Nanobody substitutions against a DUF3757 domain-containing protein

A proline, the middle one of three in a row, marks a loop at the site studied here on a DUF3757 domain-containing protein from the Telluria group. The binder is a 117-residue nanobody. All structures are models, and every effect on binding is a computed judgment of the modelled interface rather than a measurement.

Target sequence: MKHAAAMLCAALATGGARAQKEEIVCPPAILASTTVTTAEGWEPVGGAAEYKLEHAQLFSGHPSDSVQVTPDESSKGKSLITQWRIKHEQAPEFWIGCAYRDTTVVLARKLDTHVSRCVARYDQSDGPPPGHLQSLTCS

Starting nanobody: QVQLAESGGGLVQPGGSLRLSCSASGGTSLPIYLGWYRQAPGKQRELVASIFGDGDPRTNYADSVKGRFTISRDNVEKRVYLEMNNLKPEDTAVYYCNAFQGFQYYWGQGTQVTVSS

Modelled complex:
């Protein structure tokens, strides 16, 4: 009688998924231009400017709908810490973005559905909040 | 949304003292950053004092008030205070309570402090 070893190599269920942090690097500045599409009788002039990074923002749904998620805020030494706990049952998708001073432009990307937390850290040593964004991680 | 209300302003003679109080409502806890600003007639609003953090808070003071003014926070009563001692005529201004929350600044309506002999 030959051994029929059933070679069902079921992939071993490794006990919890490896916790994976993704560092998101916001550009410290963006160069953007403005297009004016409705100005009958007028000629638009100018519209290019550089905008400096201000803060990270979590969105519930696509950022064009402008539903911002309020973070939990805390301090550690001279740092402002903002944290979002993400419950994917509360919205069909979540987006993380980099917001810039003096513009409504946001650089945003969709978060993977297994991401449950984002943390941003700001250096406050130079003045009042929000200070300077030092890191943004999602896991 | 946090809502701020100041109290404790008034008329005082030079060298006198006042204690300003600011109540914060509309949230479960006092914001992590709070401050007092002031604006005299014809001048820009300026920072007087700020407090950052709740456990081991860090304070900051304008040079013109350092040593005379003390900012503090009461996390239980959700209030921020400004103790003002050795008041001078140049301290005459409307004093505003200020908070940072959710990448926005919130302001009270202000309380008048007048230092006059």
């Amino acid at each position: 009688m030959k051994h029929a070893a059933a070679m069902l190599c079921a992939a071993l269920a490794t006990g919890g998924a490896r916790a994976q942090k993704e560092e998101i690097v916001c550009p410290p500045a963006i160069l953007a231009s403005t297009t004016v599409t409705t100005a009958e009788g007028w000629e638009p002039v100018g519209g290019a400017a550089e905008y400096k990074l201000e803060h990270a923002q979590l969105f519930s749904g696509h950022p064009s709908d402008s539903v911002q998620v309020t973070p939990d805020e805390s301090s550690k030494g001279k740092s402002l810490i903002t944290q979002w706990r993400i419950k994917h049952e509360q919205a069909p998708e979540f987006w993380i973005g980099c917001a810039y001073r003096d513009t409504t432009v946001v650089l945003a990307r969709k978060l993977d559905t297994h991401v449950s937390r984002c943390v941003a850290r700001y250096d406050q040593s130079d003045g009042p909040p929000p200070g300077h964004l030092q890191s943004l991680t999602c896991s | 949304q946090v809502q701020l209300a100041e109290s404790g302003g008034g008329l005082v003679q030079p060298g006198g003292s006042l204690r300003l109080s600011c109540s914060a409502s509309g949230g479960t806890s006092l914001p992590i950053y709070l401050g007092w600003y002031r604006q005299a007639p014809g001048k820009q609003r300026e920072l007087v004092a700020s407090i950052f953090g709740d456990g081991d808070p860090r304070t900051n003071y304008a040079d013109s008030v350092k040593g005379r003014f003390t900012i503090s926070r009461d996390n239980v009563e959700k209030r921020v205070y400004l103790e003002m001692n050795n008041l001078k005529p140049e301290d005459t201004a409307v004093y505003y309570c200020n908070a940072f929350q959710g990448f926005q600044y919130y302001w009270g309506q202000g309380t008048q402090v007048t230092v006059s002999s």

Numbering runs sequentially along each chain and follows no antibody scheme. Substitutions are always in the binder, and the residues they contact belong to the target.

In the starting model, binder Tyr33 (CDR1) and Phe100 and Tyr105 (CDR3) meet the target's Pro128–Pro130 loop. Binder Ile32 (CDR1) and Phe52 and Arg58 (CDR2) lie along the target stretch from Ser74 to Leu80. In CDR3, the Gly102 backbone hydrogen-bonds to target Glu73, and Phe103 rests against target His55, Thr82, Tyr122 and Pro130. This design is the first running best.

(1) The first candidate changes Ile32 to Leu and Arg58 to Thr. Ile32 touches target Ser74 and Ser75, and Arg58 lies against target Lys78. The pair is computed to be favorable and becomes the running best. Leu32 also reaches Glu73, while Thr58 only grazes Lys78, which binder Phe52 now contacts. Binder Tyr105 settles against Pro129, though Tyr33 loses Pro128 and Phe103 loses Thr82. Removing a positive charge beside a lysine may help, but the two effects cannot be separated.

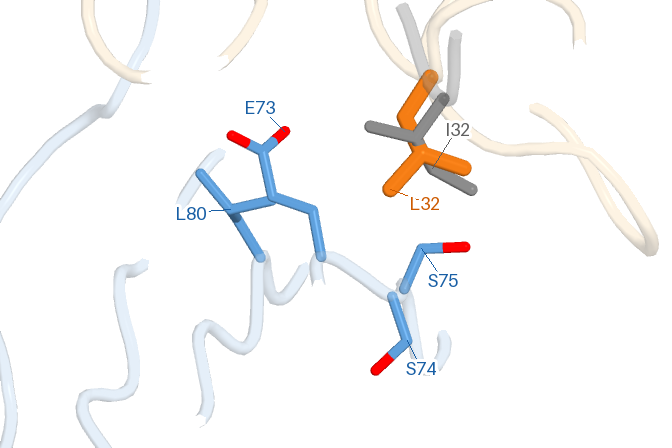
Ile32 to Leu beside target Glu73, Ser74, Ser75 and Leu80, with the old side chain gray, the new one orange and the target's residues blue. The close-ups each come from a single predicted structure, whose polar contacts are dashed; a bond that most other predictions lack is treated as absent in the text.

(2) Next come Leu32 to Ala and Phe100 to Glu. Leu32 covers target Glu73 to Ser75, and Phe100 lies on target Pro129 and Pro130. The result is a large predicted loss, and the model cannot place the binder reliably. With no contacts to read, a reasonable inference is that shrinking one nonpolar side chain and putting a charge against the prolines removes too much packing.

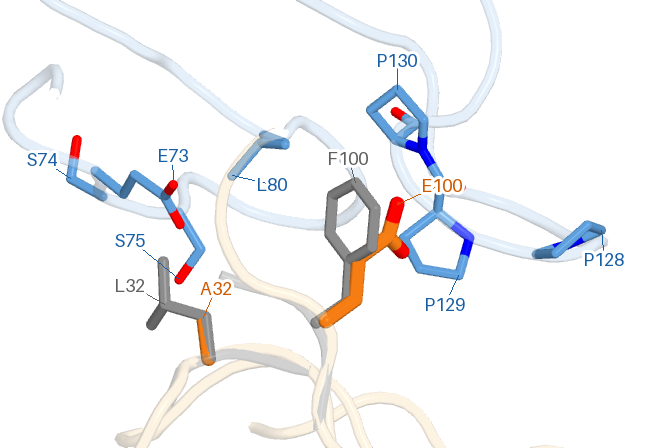
Leu32 to Ala and Phe100 to Glu, laid onto the earlier design's pose, near target Glu73 to Ser75 and Pro128 to Pro130.

(3) This candidate takes Tyr33 to Trp and Phe103 to Tyr. Tyr33 touches target Pro129, and Phe103 touches target His55, Tyr122 and Pro130. It scores about level with the running best and is not kept. Trp33 adds Pro128. Tyr103 leaves Pro130, reaches Pro71 and Trp84, and hydrogen-bonds to Thr82 and Tyr122. The extra contacts bring no net benefit, perhaps because burying a hydroxyl costs about what its bonds return.

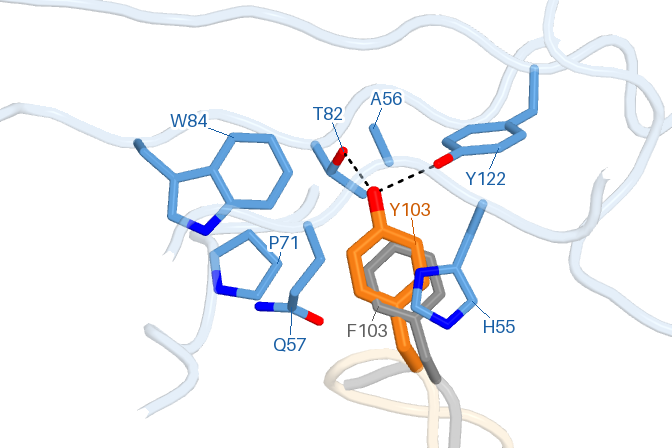
Phe103 to Tyr among target His55, Pro71, Thr82, Trp84 and Tyr122.

(4) Tyr33 to Phe is paired with Thr58 to Glu, replacing a contact with target Pro129 and a faint one with target Lys78. The prediction is essentially unchanged, so the running best stands. Phe33 keeps Pro129 and adds Leu80 and Gln124, suggesting that the ring can serve without its hydroxyl. Glu58 lies against Lys78, but the opposite charges yield no evident gain.

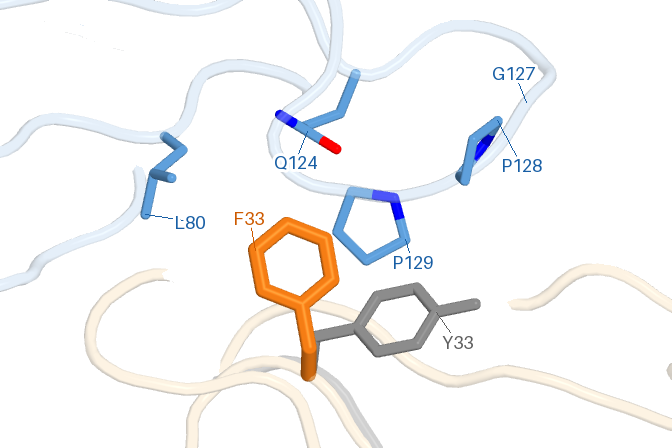
Tyr33 to Phe near target Leu80, Gln124, Pro128 and Pro129.

(5) The substitutions here are Leu30 to Phe in CDR1 and Gly102 to Phe. Leu30 has no lasting target contact, and Gly102 offers only its backbone hydrogen bond to target Glu73. The candidate comes out ahead in the prediction, and both are carried forward. Phe102 keeps that bond and lays its ring against Thr70, Pro71 and Glu73, while Phe30 stays off the target. The newly covered surface is a plausible reason, although neither substitution is tested alone.

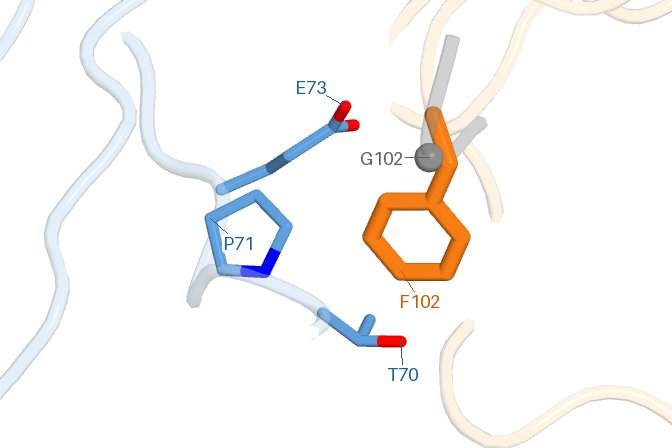
Gly102 to Phe beside target Thr70, Pro71 and Glu73.

(6) Thr28 to Ser in CDR1 and Gly55 to Asp in CDR2 alter two residues that do not engage the target. The candidate scores about the same and is set aside. Neither new side chain finds a partner, as fits positions outside the interface.

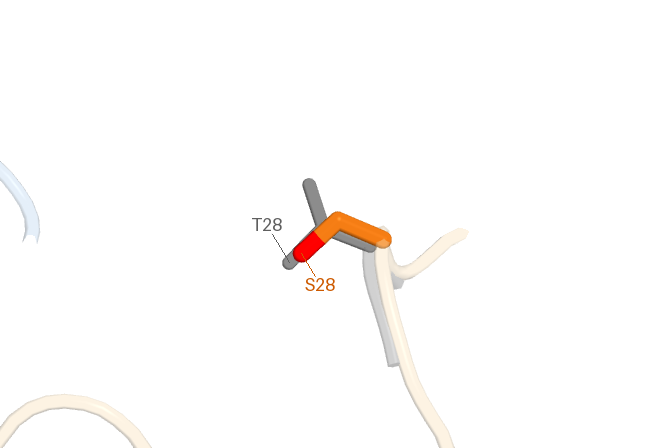
Thr28 to Ser, with no target residue close enough to be drawn.

(7) Thr28 to Ser is now combined with Ser29 to Lys, again at CDR1 positions without lasting contacts. The computed effect is neutral, and neither is retained. Lys29 only brushes target Asp72. A flexible charge at the rim probably stays too exposed to water to contribute much.

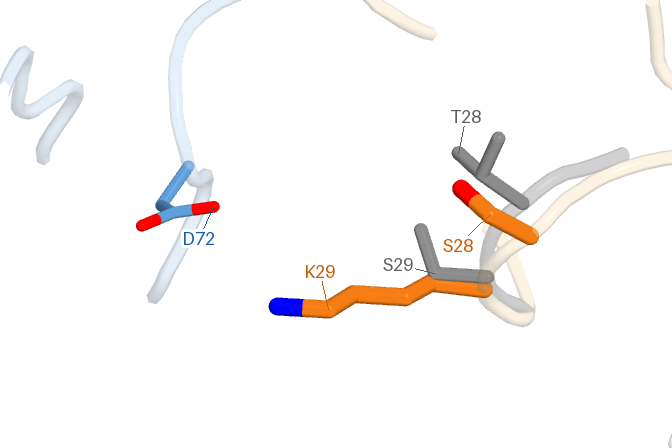
Ser29 to Lys and Thr28 to Ser near target Asp72.

(8) This candidate combines Leu32 to Ile, Phe52 to Asn, Thr58 to Arg and Phe100 to Tyr. Phe52 spans target Ser75, Lys78, Ser79, Leu80 and Gln124, while Leu32 covers Glu73 to Ser75, Thr58 grazes Lys78 and Phe100 lies on the prolines. It scores far below the running best. Ile32 and Tyr100 preserve their predecessors' contacts and Arg58 meets Lys78, but Asn52 holds only a hydrogen bond to Gln124. Binder Asp54 gains a bond to Ser75, and Tyr105 loses its bond to the Pro129 backbone. Losing the broad ring at 52 is the likeliest cause, with the restored positive charge at 58 a possible contributor.

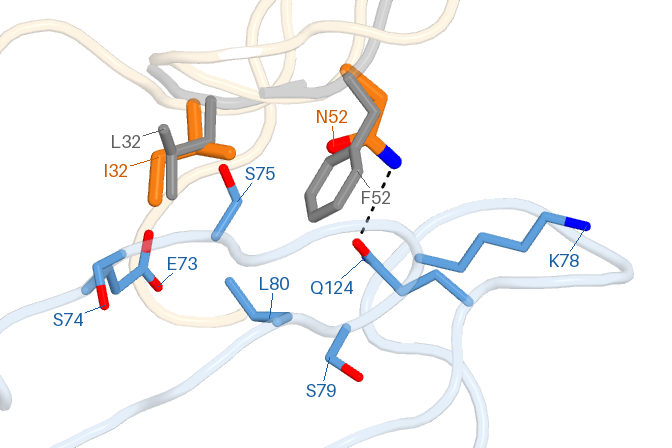
Leu32 to Ile and Phe52 to Asn near target Glu73 to Ser75, Lys78 to Leu80 and Gln124.

(9) Leu32 to Thr, Phe100 to Ile, Phe103 to Tyr and Tyr105 to Asp are made together. The old residues meet, in turn, target Glu73 to Ser75, the prolines, the His55 and Tyr122 surface, and Pro129. The combination is computed to be strongly unfavorable. Thr32 hydrogen-bonds to Glu73 but loses Ser75, Ile100 shifts from Pro130 toward Pro128, and Asp105 disengages. Tyr103 bonds to Thr82, Tyr122 and the Ala56 backbone. Since candidate 3 tolerates Tyr103, suspicion falls on the reduced nonpolar packing at the other positions.

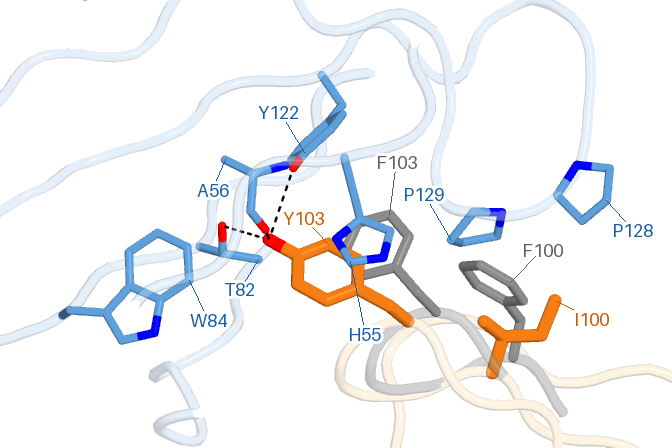
Phe103 to Tyr and Phe100 to Ile near target His55, Ala56, Thr82, Tyr122, Pro128 and Pro129.

(10) Leu32 to Arg accompanies Asp54 to Leu in CDR2. Leu32 covers target Glu73 to Ser75, and Asp54 lightly touches Ser75. The pair comes out far behind in the prediction. Arg32 retains only Ser74 and forms no salt bridge with Glu73, Leu54 has no partner, and binder Tyr33 picks up Gln124. A long charged side chain may fit poorly at 32, and leucine at 54 cannot hydrogen-bond to the serine through its side chain.

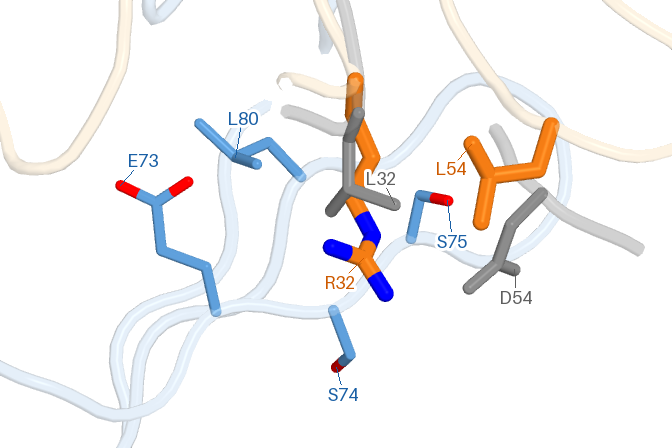
Leu32 to Arg and Asp54 to Leu near target Glu73, Ser74, Ser75 and Leu80.

(11) Thr28 to Ser and Ser29 to Lys, both away from the target, are joined by Phe102 to Asn and Tyr105 to Glu. Phe102 covers target Thr70, Pro71 and Glu73, and Tyr105 both touches and hydrogen-bonds to Pro129. The candidate scores on a par with the running best, which stays. Asn102 keeps only the backbone bond to Glu73, Lys29 skims that same residue, and Glu105 disengages. The contacts do not explain why so much can be lost without penalty. Neither ring seems essential here, which tempers the explanation offered for candidate 5.

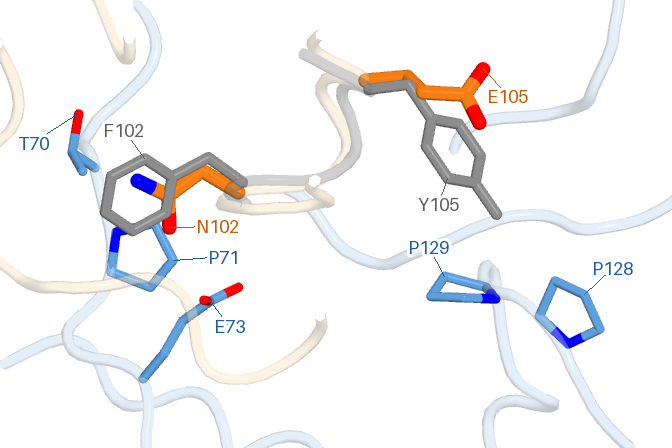
Phe102 to Asn and Tyr105 to Glu near target Thr70, Pro71, Glu73, Pro128 and Pro129.

(12) The next set is Leu32 to Phe, Phe52 to Leu, Asp54 to Phe and Tyr105 to Glu. The first three old residues converge on target Ser75, and Tyr105 meets Pro129. A large predicted loss follows, with no dependable placement of the binder. Candidate 11 tolerates Glu105, so the trouble probably lies around Ser75, where new rings could crowd the strand while Leu52 covers less of it.

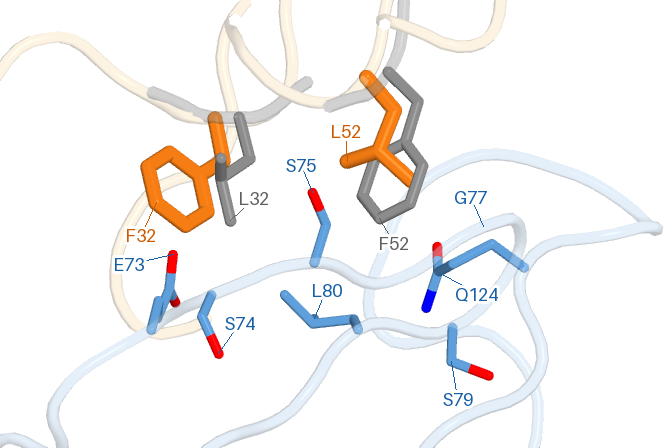
Phe52 to Leu and Leu32 to Phe near target Glu73 to Ser75, Ser79, Leu80 and Gln124.

(13) This candidate carries Tyr33 to Arg, Phe102 to Leu, Phe103 to His and Tyr105 to Ser. In the running best, Tyr33 touches target Pro128 and Pro129, Phe102 covers Thr70, Pro71 and Glu73, Phe103 meets His55, Tyr122 and Pro130, and Tyr105 meets Pro129. It scores far lower. Leu102 preserves the old contacts, but Arg33 trades Pro128 for a bond to the Gly127 backbone, His103 loses Pro130 and Ser105 disengages. Given the tolerance already seen at 102 and 105, the more polar residues at 33 and 103 are the likelier causes.

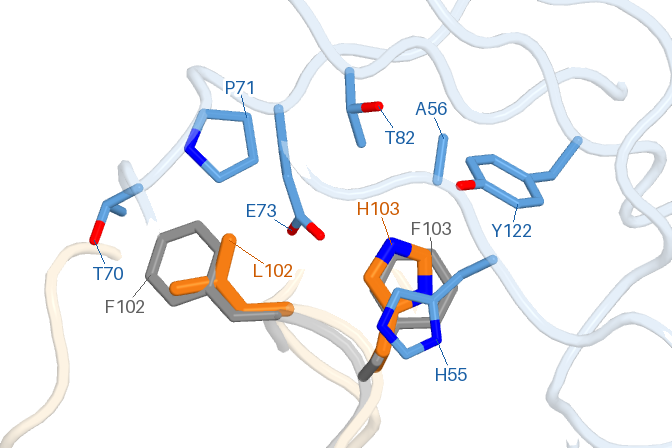
Phe103 to His and Phe102 to Leu near target His55, Thr70, Pro71, Glu73, Thr82 and Tyr122.

(14) Tyr33 to Asn and Phe52 to Tyr replace the ring on target Pro128 and Pro129 and the ring spanning Ser75, Lys78 to Leu80 and Gln124. The pair is computed to be unfavorable. Tyr52 keeps those contacts and adds hydrogen bonds to the Ser79 and Leu80 backbone. Asn33 bonds to Gln124 and keeps Pro129, while Pro128 passes to binder framework residue Leu47. The new bonds may fail to repay the lost ring at 33, though a cost from the Tyr52 hydroxyl cannot be excluded.

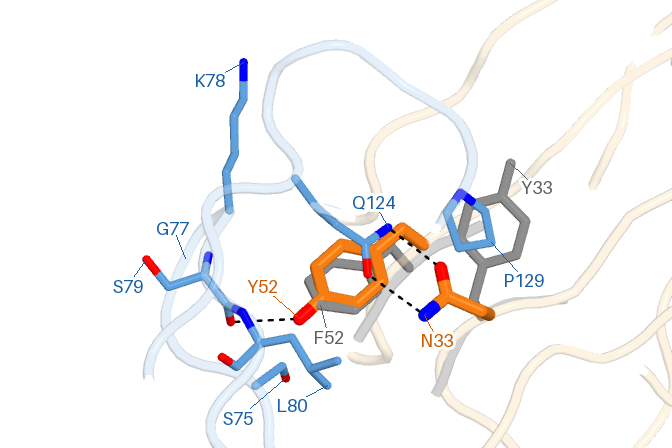
Phe52 to Tyr and Tyr33 to Asn near target Ser75, Lys78 to Leu80, Gln124 and Pro129.

(15) Leu32 to Ile, Pro57 to Asp, Thr58 to Tyr and Phe100 to Tyr form the next candidate. Leu32 covers target Glu73 to Ser75, Pro57 in CDR2 has no partner, Thr58 grazes Lys78, and Phe100 lies on Pro129 and Pro130. The result is a predicted gain, and all four enter the running best. Ile32 adds Leu80, Tyr58 lies against Gly77 and Lys78, Tyr100 keeps both prolines, and Asp57 stays clear of the target. Binder Asp54 now touches Ser74 and hydrogen-bonds to Ser75 through both backbone and side chain, while Phe103 loses Pro130. A better-seated CDR2 may explain the gain, but no single substitution can be credited.

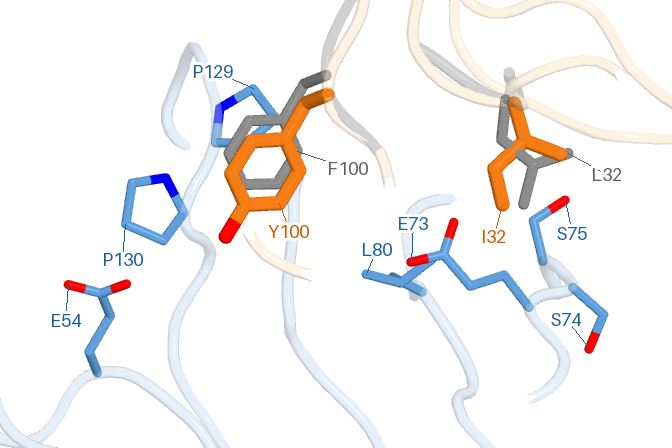
Leu32 to Ile and Phe100 to Tyr near target Glu54, Glu73 to Ser75, Leu80, Pro129 and Pro130.

(16) Tyr58 to Arg and Tyr100 to Phe restore two starting residues, at the contacts with target Gly77 and Lys78 and with Pro129 and Pro130. The candidate falls far behind in the prediction. Phe100 holds both prolines. Arg58 keeps Lys78 and bonds to the Gln124 backbone but loses Gly77, and binder Asp54 gives up part of its hold on Ser74 and Ser75. These changes point toward position 58, where a positive charge beside Lys78 may unsettle CDR2, although the missing hydroxyl at 100 could also matter.

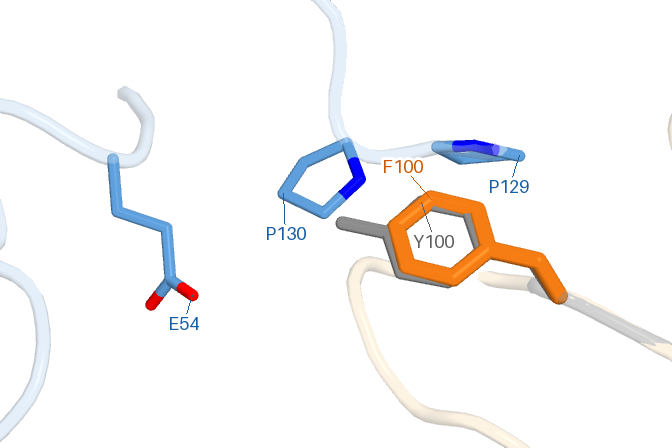
Tyr100 to Phe near target Glu54, Pro129 and Pro130.

(17) Tyr33 to His comes with Phe52 to Ile, Gly53 to Arg and Asp54 to Glu. Tyr33 touches target Pro128 and Pro129, Phe52 spans its patch around Leu80, Gly53 skims Ser75, and Asp54 hydrogen-bonds to that serine. The set is computed to be strongly unfavorable, and the model finds no trustworthy arrangement of the complex. Rebuilding three consecutive CDR2 residues probably spoils the close fit at Ser75, but the individual effects are unresolved.

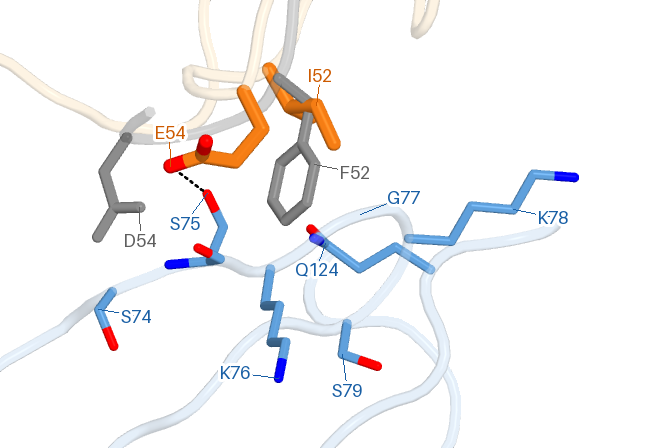
Phe52 to Ile and Asp54 to Glu near target Ser74 to Ser79 and Gln124.

Candidate 15 is the best design overall. It scores far above the start, and its predicted interface is confident. It differs from the start by Leu30 to Phe, Pro57 to Asp, Arg58 to Tyr, Phe100 to Tyr and Gly102 to Phe, with position 32 back at Ile.

Final nanobody: QVQLAESGGGLVQPGGSLRLSCSASGGTSFPIYLGWYRQAPGKQRELVASIFGDGDDYTNYADSVKGRFTISRDNVEKRVYLEMNNLKPEDTAVYYCNAYQFFQYYWGQGTQVTVSS

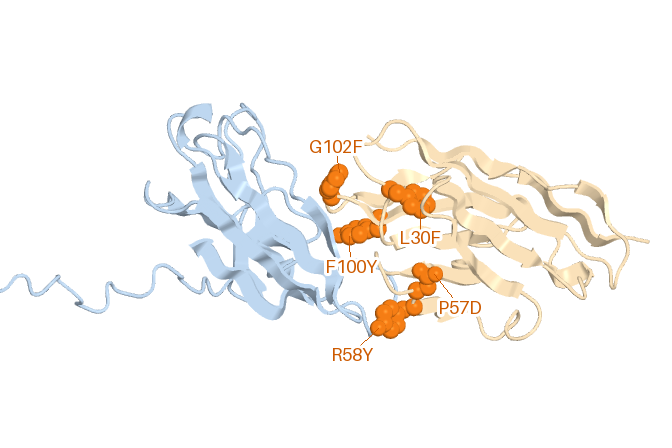
The whole final complex, with the target pale blue, the binder pale orange and the side chains that differ from the start as orange spheres.

Because the substitutions come in groups, the preferences of single positions remain inferences. Along the target's Glu73–Leu80 stretch, the predictions favor Ile or Leu at binder position 32, Phe at 52, Asp at 54 to hydrogen-bond with Ser75, and Tyr at 58 against Gly77 and Lys78. At the proline loop they favor sizeable aromatic rings at 33 and 100, whose flat faces suit proline. The target's His55, Thr82 and Tyr122 surface takes Phe or Tyr at binder position 103.

Binder position 102 keeps its backbone bond to target Glu73 with varied side chains, and 28, 29, 55 and 105 appear tolerant. The predictions argue against small, polar or bulky replacements at 32, nonaromatic residues at 33, 52 or 100, and Arg at 58. Throughout, extra hydrogen bonds give no predicted advantage when they come at the expense of the main packing contacts.